The target is a type II toxin-antitoxin system RelE/ParE family toxin from Planctomycetota.

Target sequence: MAQLRWSLQAAQDLEDICEFLARNSPQFACVFAQRAMTIIESIPDQPRLGSIVPEYNRPELRERLLYNYRIIYRLHGETVQIVTITHGARLLASDLLSEDG

Starting nanobody (VHH), numbered sequentially along the chain: QVQLVESGGGLVQAGGSLRLSCAASGRTSSIKSTGWFRQAPGKEREIVGAISLSYNIIYYADSVRGRVTISRDYAQNTVYLQMNSLKPEDTAVYYCAASSERGFAKLVQGELPHYWGQGTQVTVSS

Here is the predicted structure of the unmutated complex.
Amino acid sequence: MAQLRWSLQAAQDLEDICEFLARNSPQFACVFAQRAMTIIESIPDQPRLGSIVPEYNRPELRERLLYNYRIIYRLHGETVQIVTITHGARLLASDLLSEDG
Amino acid sequence: QVQLVESGGGLVQAGGSLRLSCAASGRTSSIKSTGWFRQAPGKEREIVGAISLSYNIIYYADSVRGRVTISRDYAQNTVYLQMNSLKPEDTAVYYCAASSERGFAKLVQGELPHYWGQGTQVTVSS
Repeated sequence: MAQLRWSLQAAQDLEDICEFLARNSPQFACVFAQRAMTIIESIPDQPRLGSIVPEYNRPELRERLLYNYRIIYRLHGETVQIVTITHGARLLASDLLSEDG
Repeated sequence: QVQLVESGGGLVQAGGSLRLSCAASGRTSSIKSTGWFRQAPGKEREIVGAISLSYNIIYYADSVRGRVTISRDYAQNTVYLQMNSLKPEDTAVYYCAASSERGFAKLVQGELPHYWGQGTQVTVSS
């Protein structure tokens, strides 16, 4: 089973998304958070189950989908790092592949 | 302005269970997240797990994932850490900590919270 690590960006993204959703539905924000955590905690069991991120087409950069959001993660040895959680309509930052951060 | 008091520590045999409590008092409405940390002798303090009180987002460190559960009692302003299948490696002083800022990410990364309890000793014997 791989180790799960959160980037600062991904943890902040989840909280920000929940704050945004809560403006219209506090109940849905909680459902979103619960389902996001369920998906993320499952990634170490089957790290290659997520699709390769098409923007970069690299086997170590993968995604899982939750509603209109993309949970982006990187495989590195025995580690799964949650890199960012972003809306499907947004462009990915060019520094997602940086090992430094 | 916020006081945190841990309780429930003690001596337990390996494979056993223990439930820690973190009772908050004072201006508890300002608390946005609560975390559990531990420090073994000669080691740095490390996160065990954390909860966002707004959305119940719960994080567990890899070293304890599958063996601990964080829960809360809204009426008593108390957050619990249930620990099962305890190992000698879990021996440490366990601290409750809380943050009044939005920034669950900071707590998850082990960044400094605003408030700390005084800690409770957990000792796991073989």

All structures and effects on binding described here were computed, not measured.

## Round 1: Y55T + F104M + A105L

Y55T + F104M + A105L reduced predicted binding. In the starting binder, Y55 of CDR2 lay against target C18, E19 and A29 and hydrogen bonded to E19. In CDR3, the F104 backbone bonded to target E15, and A105 rested on target Q12. The variant could not be placed reliably, so its contacts were unknown. Threonine's much shorter reach was one plausible cause, and the parent sequence was kept.

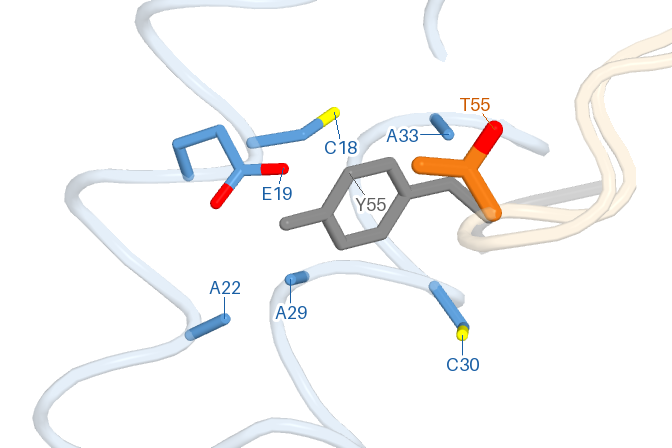
Y55T laid onto the earlier pose, with the old side chain in gray, the new one in orange, and target residues including C18, E19 and A29 in blue. The close-ups each come from a single predicted structure, whose polar contacts are dashed; the text follows the consensus of the predictions, so the two can differ.

## Round 2: Q109N + H114D

With Q109N + H114D, both in CDR3, predicted binding was essentially unchanged. The shorter N109 still met target L8, and neither histidine nor aspartate at 114 engaged the target consistently. Binder V108 picked up a contact with target W6, to no evident benefit. Neither replacement was adopted.

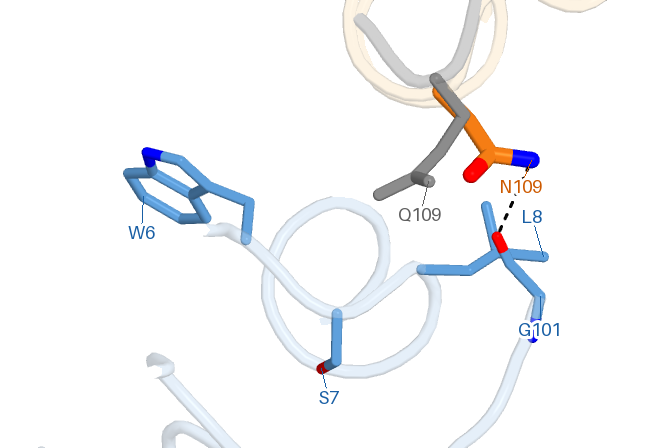
Q109N with target W6, S7 and L8.

## Round 3: S54T + G103S

S54T + G103S left predicted affinity about where it was. Threonine at CDR2 position 54 only grazed target C30, as serine had. In CDR3, the backbone hydrogen bond from G103 to target E15 gave way to a marginal contact from S103, suggesting that this bond was dispensable here. The parent sequence stood.

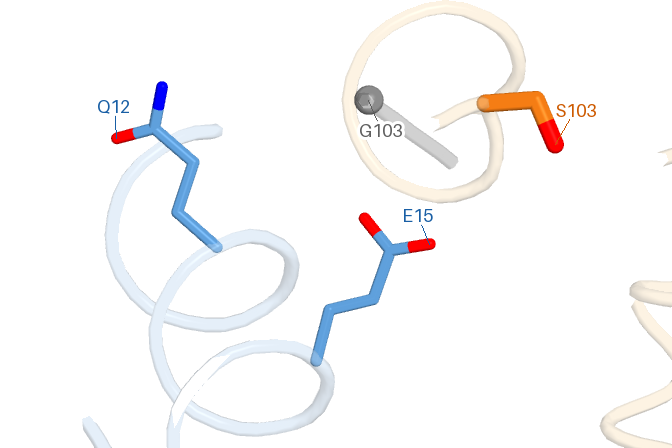
G103S beside target Q12 and E15.

## Round 4: T34M + A105R

T34M + A105R produced a large predicted gain. Where binder A105 had simply rested on target Q12, R105 lay along L8, hydrogen bonded to Q9 and made a backbone hydrogen bond to Q12. Arginine suits such a site, with an aliphatic stem to cover a leucine and a polar tip to meet a glutamine. Binder F104 also gained a backbone bond to target Q12, and framework R65 came against target R5.

Position 34 in CDR1 had no lasting contact before or after. That made R105 the likelier source of the gain, although an indirect effect of M34 could not be excluded. Both entered the parent sequence.

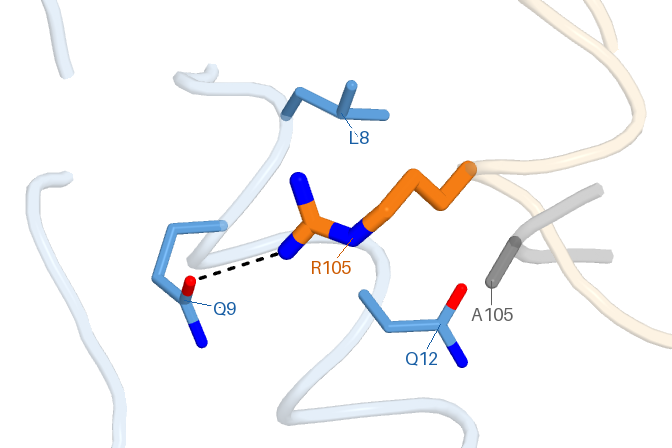
A105R with target L8, Q9 and Q12, the old binder laid onto the new pose.

## Round 5: Y55L + Y59I

Predicted affinity fell with Y55L + Y59I in CDR2. Binder Y55 had covered target C18, E19 and A33 and hydrogen bonded to E19, whereas L55, which has no hydroxyl, sat on L14 and E15. Y59 had spanned target W6, L8 and A11, but I59 reached only L8.

The binder shifted, gaining an S52 hydrogen bond to target E15 and I57 contacts with target W6 and M37. It lost contacts from I57 and the F104 backbone to target E15, and from R102 to target E19. Aliphatic side chains apparently could not hold the arrangement that the tyrosines had, and the variant was dropped.

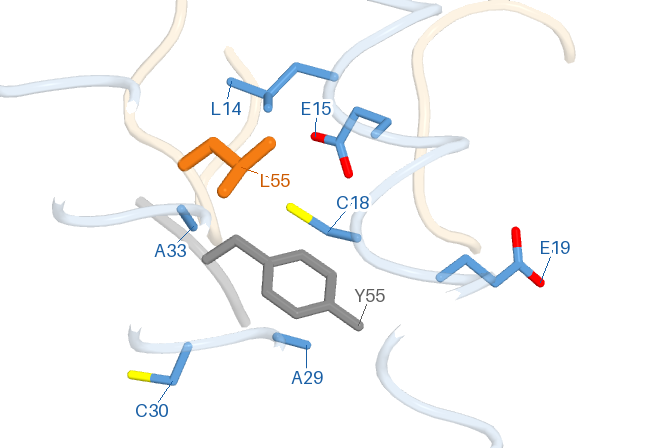
Y55L among target L14, E15, C18, E19 and A33.

## Round 6: R105N + K106R

R105N + K106R caused a large predicted loss. Binder N105 touched target L8 and A11 but made neither of arginine's hydrogen bonds to Q9 and Q12, while position 106 stayed out of the interface. Binder Q109 regained target L8, but Y59 lost it, R65 left target R5, and the G103 backbone released target E15. Asparagine was probably too short to do arginine's job, and the parent sequence was retained.

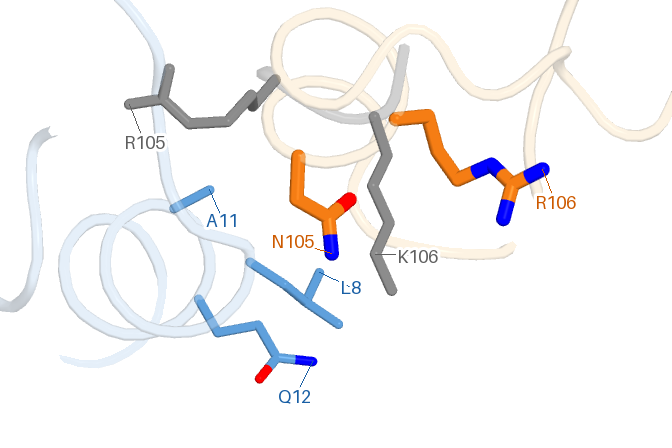
R105N + K106R near target L8, A11 and Q12, the old binder laid onto the new pose.

## Round 7: Y59R + F104L + V108A

Computed binding went down sharply with Y59R + F104L + V108A. In the parent sequence, Y59 covered target W6, L8 and A11, F104 lay on A11 and E15 with backbone bonds to Q12 and E15, and V108 met L8. The model found no dependable placement for the variant. Adding a charge while trimming hydrophobic side chains probably spoiled the fit around target L8 and A11. None was kept.

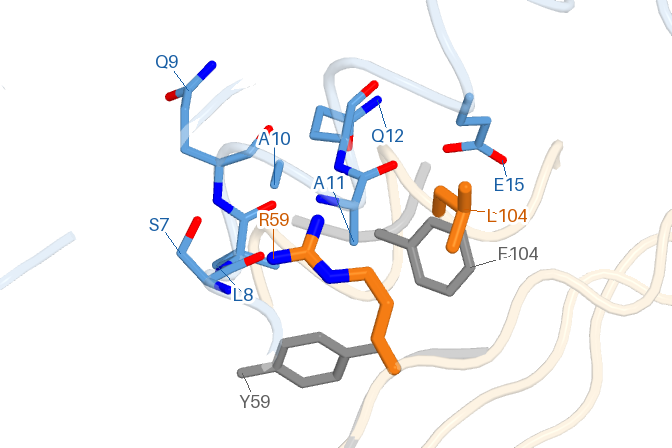
F104L + Y59R laid onto the earlier pose, with target L8, A11, Q12 and E15.

## Round 8: I57V + Y59H

Predicted binding was much weaker with I57V + Y59H. Binder I57 had rested against target L14 and E15, next to the W6, L8 and A11 patch beneath binder Y59. Valine is a methylene smaller than isoleucine, and histidine is smaller and more polar than tyrosine, so together they may have left this surface underfilled. The resulting complex was too uncertain to confirm that, and the parent sequence stayed.

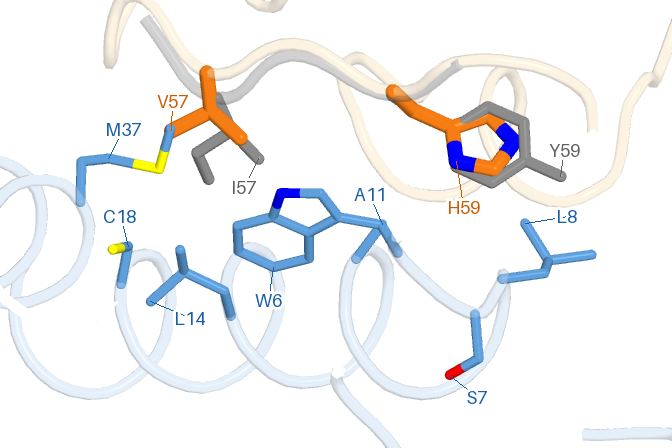
I57V + Y59H laid onto the earlier pose, with target W6, L8, A11 and L14.

## Round 9: Y59L + F104N

Y59L + F104N gave a large predicted loss. The pair removed both of the binder rings that met target A11, and no credible binding mode emerged. Asparagine could in principle have kept the F104 backbone bonds to target Q12 and E15, so the ring may have been needed to seat the loop, though Y59L could equally have been responsible. Both were discarded.

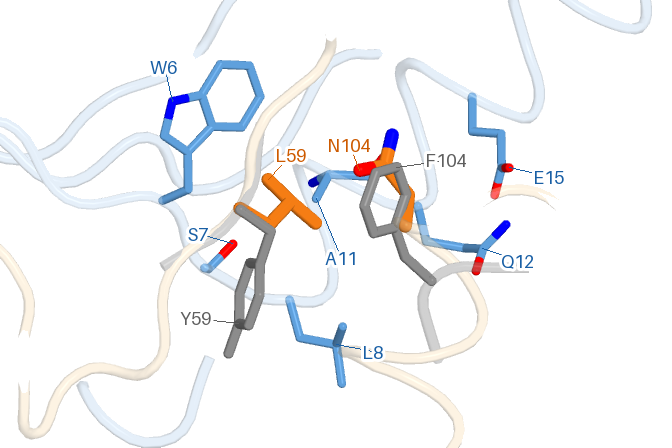
F104N + Y59L laid onto the earlier pose, with target W6, L8, A11, Q12 and E15.

## Round 10: S54A + Y59N

After S54A + Y59N, predicted binding was reduced. Binder position 54 still just brushed target C30. N59, however, gave up tyrosine's coverage of target L8 and A11 and kept only a faint contact with W6, as might be expected of a small amide on a nonpolar patch. Binder Y55 gained target A22, and R65 moved from target R5 to L4, evidently without compensating. The parent sequence was unchanged.

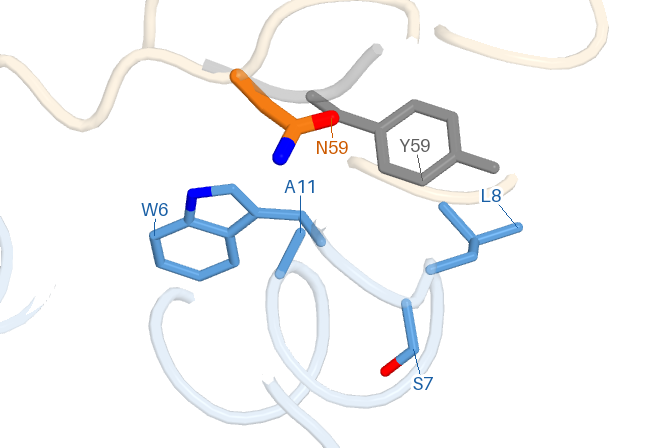
Y59N facing target W6, S7, L8 and A11.

## Round 11: S52N + S54R + I58K

Predicted affinity rose with S52N + S54R + I58K, all in CDR2. Binder S52 had made no persistent contact, but the longer N52 hydrogen bonded to target E15. R54 extended loosely toward target E19, A22, P26 and C30, while K58 skimmed target W6 and gave up isoleucine's slight contact with M37. The new bond and a positive charge near target E19 were both plausible contributors, but their effects were not separated. All three joined the parent sequence.

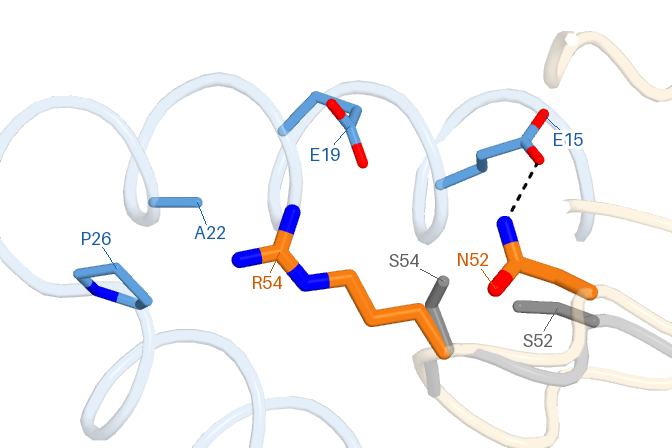
S54R + S52N with target E15, E19, A22 and P26.

## Round 12: Y55N + I57P + Y59R

Y55N + I57P + Y59R made predicted binding far weaker. Binder Y55 by now lay across target C18, E19, A29, C30 and A33, hydrogen bonding to E19 and the C18 backbone. I57 met target L14 and E15, and Y59 covered S7, L8 and A11. The variant had no trustworthy pose, perhaps because it removed most of the nonpolar surface of CDR2 while proline constrained the backbone. It was set aside.

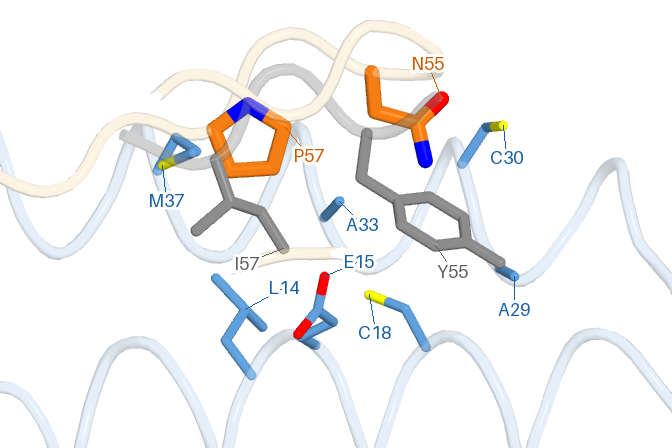
Y55N + I57P laid onto the earlier pose, with target L14, E15, C18, A29 and A33.

## Round 13: Y55A + I57L

A large predicted loss followed Y55A + I57L. Alanine removed the ring and hydroxyl with which binder Y55 had engaged target C18, E19 and their neighbors. Leucine kept the size of I57 but changed its branching beside target L14 and E15. The missing tyrosine seemed the likelier cause, but the modelled complex was too doubtful to tell. Neither was carried forward.

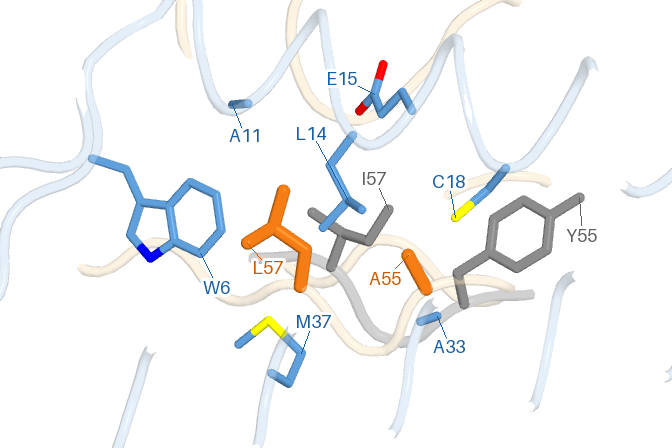
Y55A + I57L with target L14, E15, C18 and A33.

## Round 14: Y59L + F104Y

With Y59L + F104Y, computed binding dropped steeply. Binder L59 touched target W6 instead of S7, L8 and A11. Y104 kept target A11 and the backbone bond to E15, but lost its packing against Q12 and E15 and its backbone bond to Q12. A new salt bridge between binder R54 and target E19 did not rescue the design. The added hydroxyl may have fitted poorly, though the loss of Y59 confounded that reading. The parent sequence was kept.

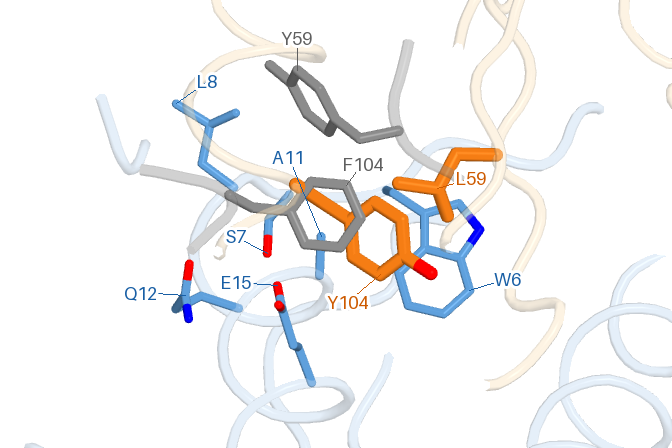
F104Y + Y59L with target W6, L8, A11, Q12 and E15.

## Round 15: Y55F + I57Q + F104I

Predicted binding was greatly reduced by Y55F + I57Q + F104I. Binder F55 kept the ring but lacked the hydroxyl for hydrogen bonding near target C18 and E19. Q57 offered a polar amide to target L14, and I104 put a branched side chain where a flat ring had met target A11, Q12 and E15. Any of these could have mattered, and no reliable structure was available to distinguish them. All were dropped.

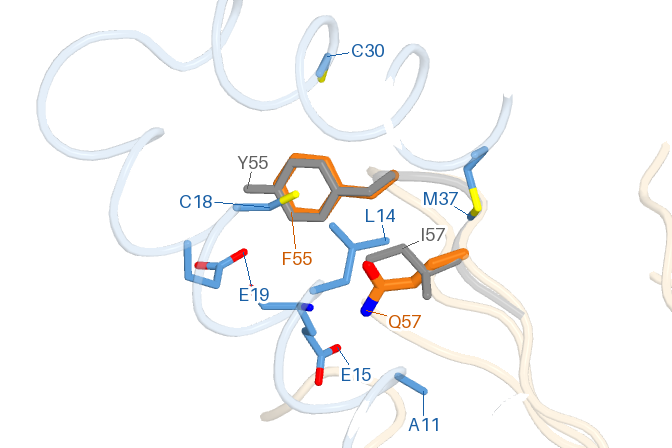
Y55F + I57Q laid onto the earlier pose, with target L14, E15, C18 and E19.

## Round 16: N52I + I57F + Y59D

N52I + I57F + Y59D lowered predicted affinity substantially. Binder I52 could not reproduce asparagine's side-chain hydrogen bond to target E15, F57 demanded more room beside target L14, and D59 brought a carboxylate to the patch around target L8 and A11. These were chemical inferences only, since the model could not settle on a complex. The parent sequence remained.

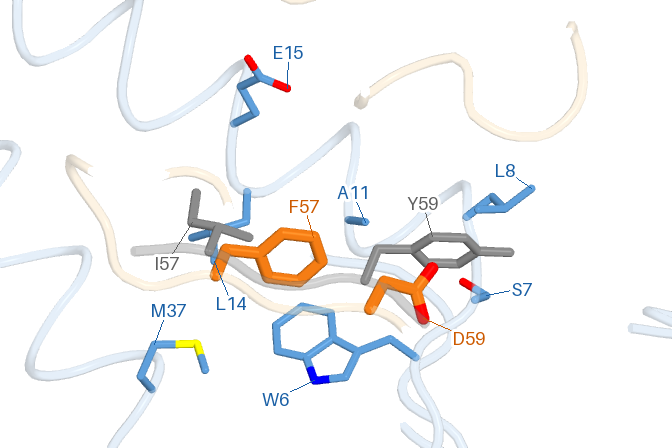
I57F + Y59D with target L8, A11, L14 and E15.

## Round 17: K58T + R105L

Predicted binding was weaker with K58T + R105L. Binder position 58 merely traded a glancing contact with target W6 for one with M37. L105 preserved the contact with target L8 and the backbone bond to Q12, but lost the hydrogen bond to Q9 and the packing against Q9 and Q12. Binder Y59 also left target S7. Leucine seemed to substitute for arginine's stem but not its tip, and the pair was not adopted.

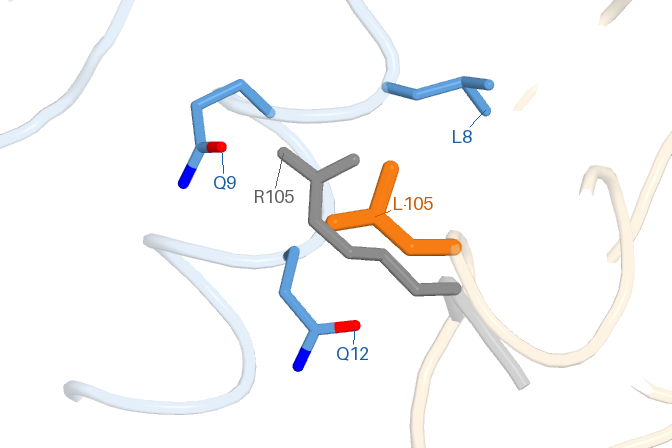
R105L against target L8, Q9 and Q12.

## Round 18: N56S + R105A

N56S + R105A brought a large predicted loss. In CDR2, S56 lost asparagine's slight contact with target M37. Binder A105 sat on target A11 and Q12 with a backbone bond to E15, abandoning L8 and Q9. Binder Y59 slid from target S7 and L8 to W6, and I57 lost target E15. New contacts from binder R54 to target E19 and R65 to target L4 did not compensate. Together with round 4, this pointed to the long side chain at 105 as an anchor. The parent sequence was retained.

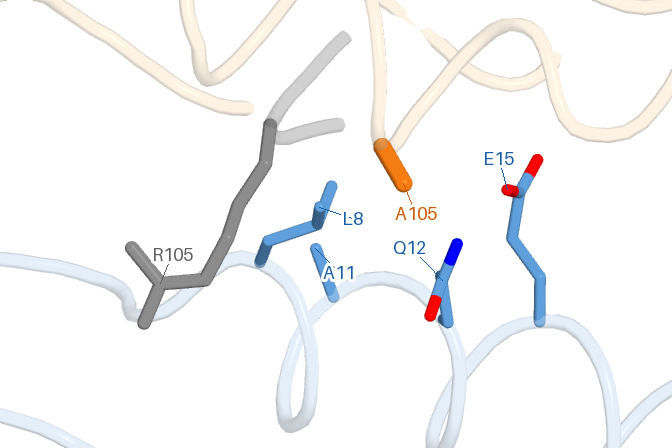
R105A with target L8, A11, Q12 and E15, the old binder laid onto the new pose.

## Round 19: N56G + Q109N

With N56G + Q109N, predicted binding was improved. Binder position 56 still only brushed target M37, and position 109 had no stable contact before or after, so the direct contacts did not explain the gain. Glycine may have eased the CDR2 turn. Binder R54 formed a salt bridge with target E19, but that had also appeared in rounds 14 and 18 and was not sufficient alone. Both replacements were carried forward.

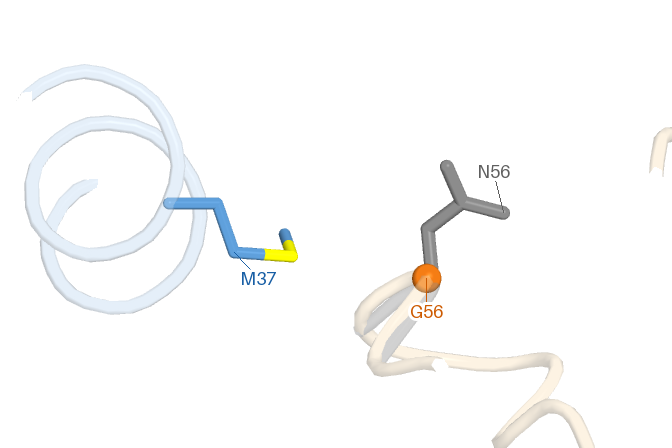
N56G near target M37.

## The final design and the target's preferences

The round 19 design was the best overall, with a confidently modelled interface and far stronger predicted binding than the start. It carried T34M + S52N + S54R + N56G + I58K + A105R + Q109N.

Final sequence: QVQLVESGGGLVQAGGSLRLSCAASGRTSSIKSMGWFRQAPGKEREIVGAINLRYGIKYYADSVRGRVTISRDYAQNTVYLQMNSLKPEDTAVYYCAASSERGFRKLVNGELPHYWGQGTQVTVSS

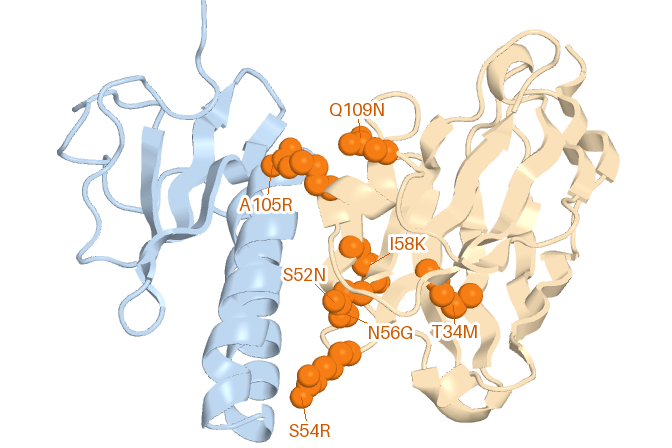
The whole final complex, with the target in pale blue, the binder in pale orange and the side chains that differ from the start as orange spheres.

The predictions favored a binder that followed the target helix from L8 to E19, covering its nonpolar face and hydrogen bonding to its polar side chains. At one end, they favored a long side chain with a polar tip at binder 105, where arginine covered target L8 and bonded to Q9. Designs with asparagine, leucine or alanine there did worse.

They also favored keeping the binder's hydrophobic contact residues: Y59 over target S7, L8 and A11, F104 over A11, Q12 and E15, I57 against L14, and Y55 across C18, A29, C30 and A33 with its hydroxyl free to bond. Every variant that altered one of these lost predicted affinity, even with conservative substitutes, although none was tested alone.

Around the acidic target residues, the favored design supplied hydrogen bond donors and positive charge. Binder N52 and the G103 and F104 backbones met target E15, while binder R54 and R102 formed salt bridges with target E19. Framework D62 paired with target R5, perhaps offsetting the like charge of nearby binder R65.

Peripheral binder positions such as 54, 56, 58 and 109 offered the most room for change. The predictions argued against shortening residue 105, against shrinking or adding charge to the hydrophobic contacts, and against trading that packing for an extra salt bridge.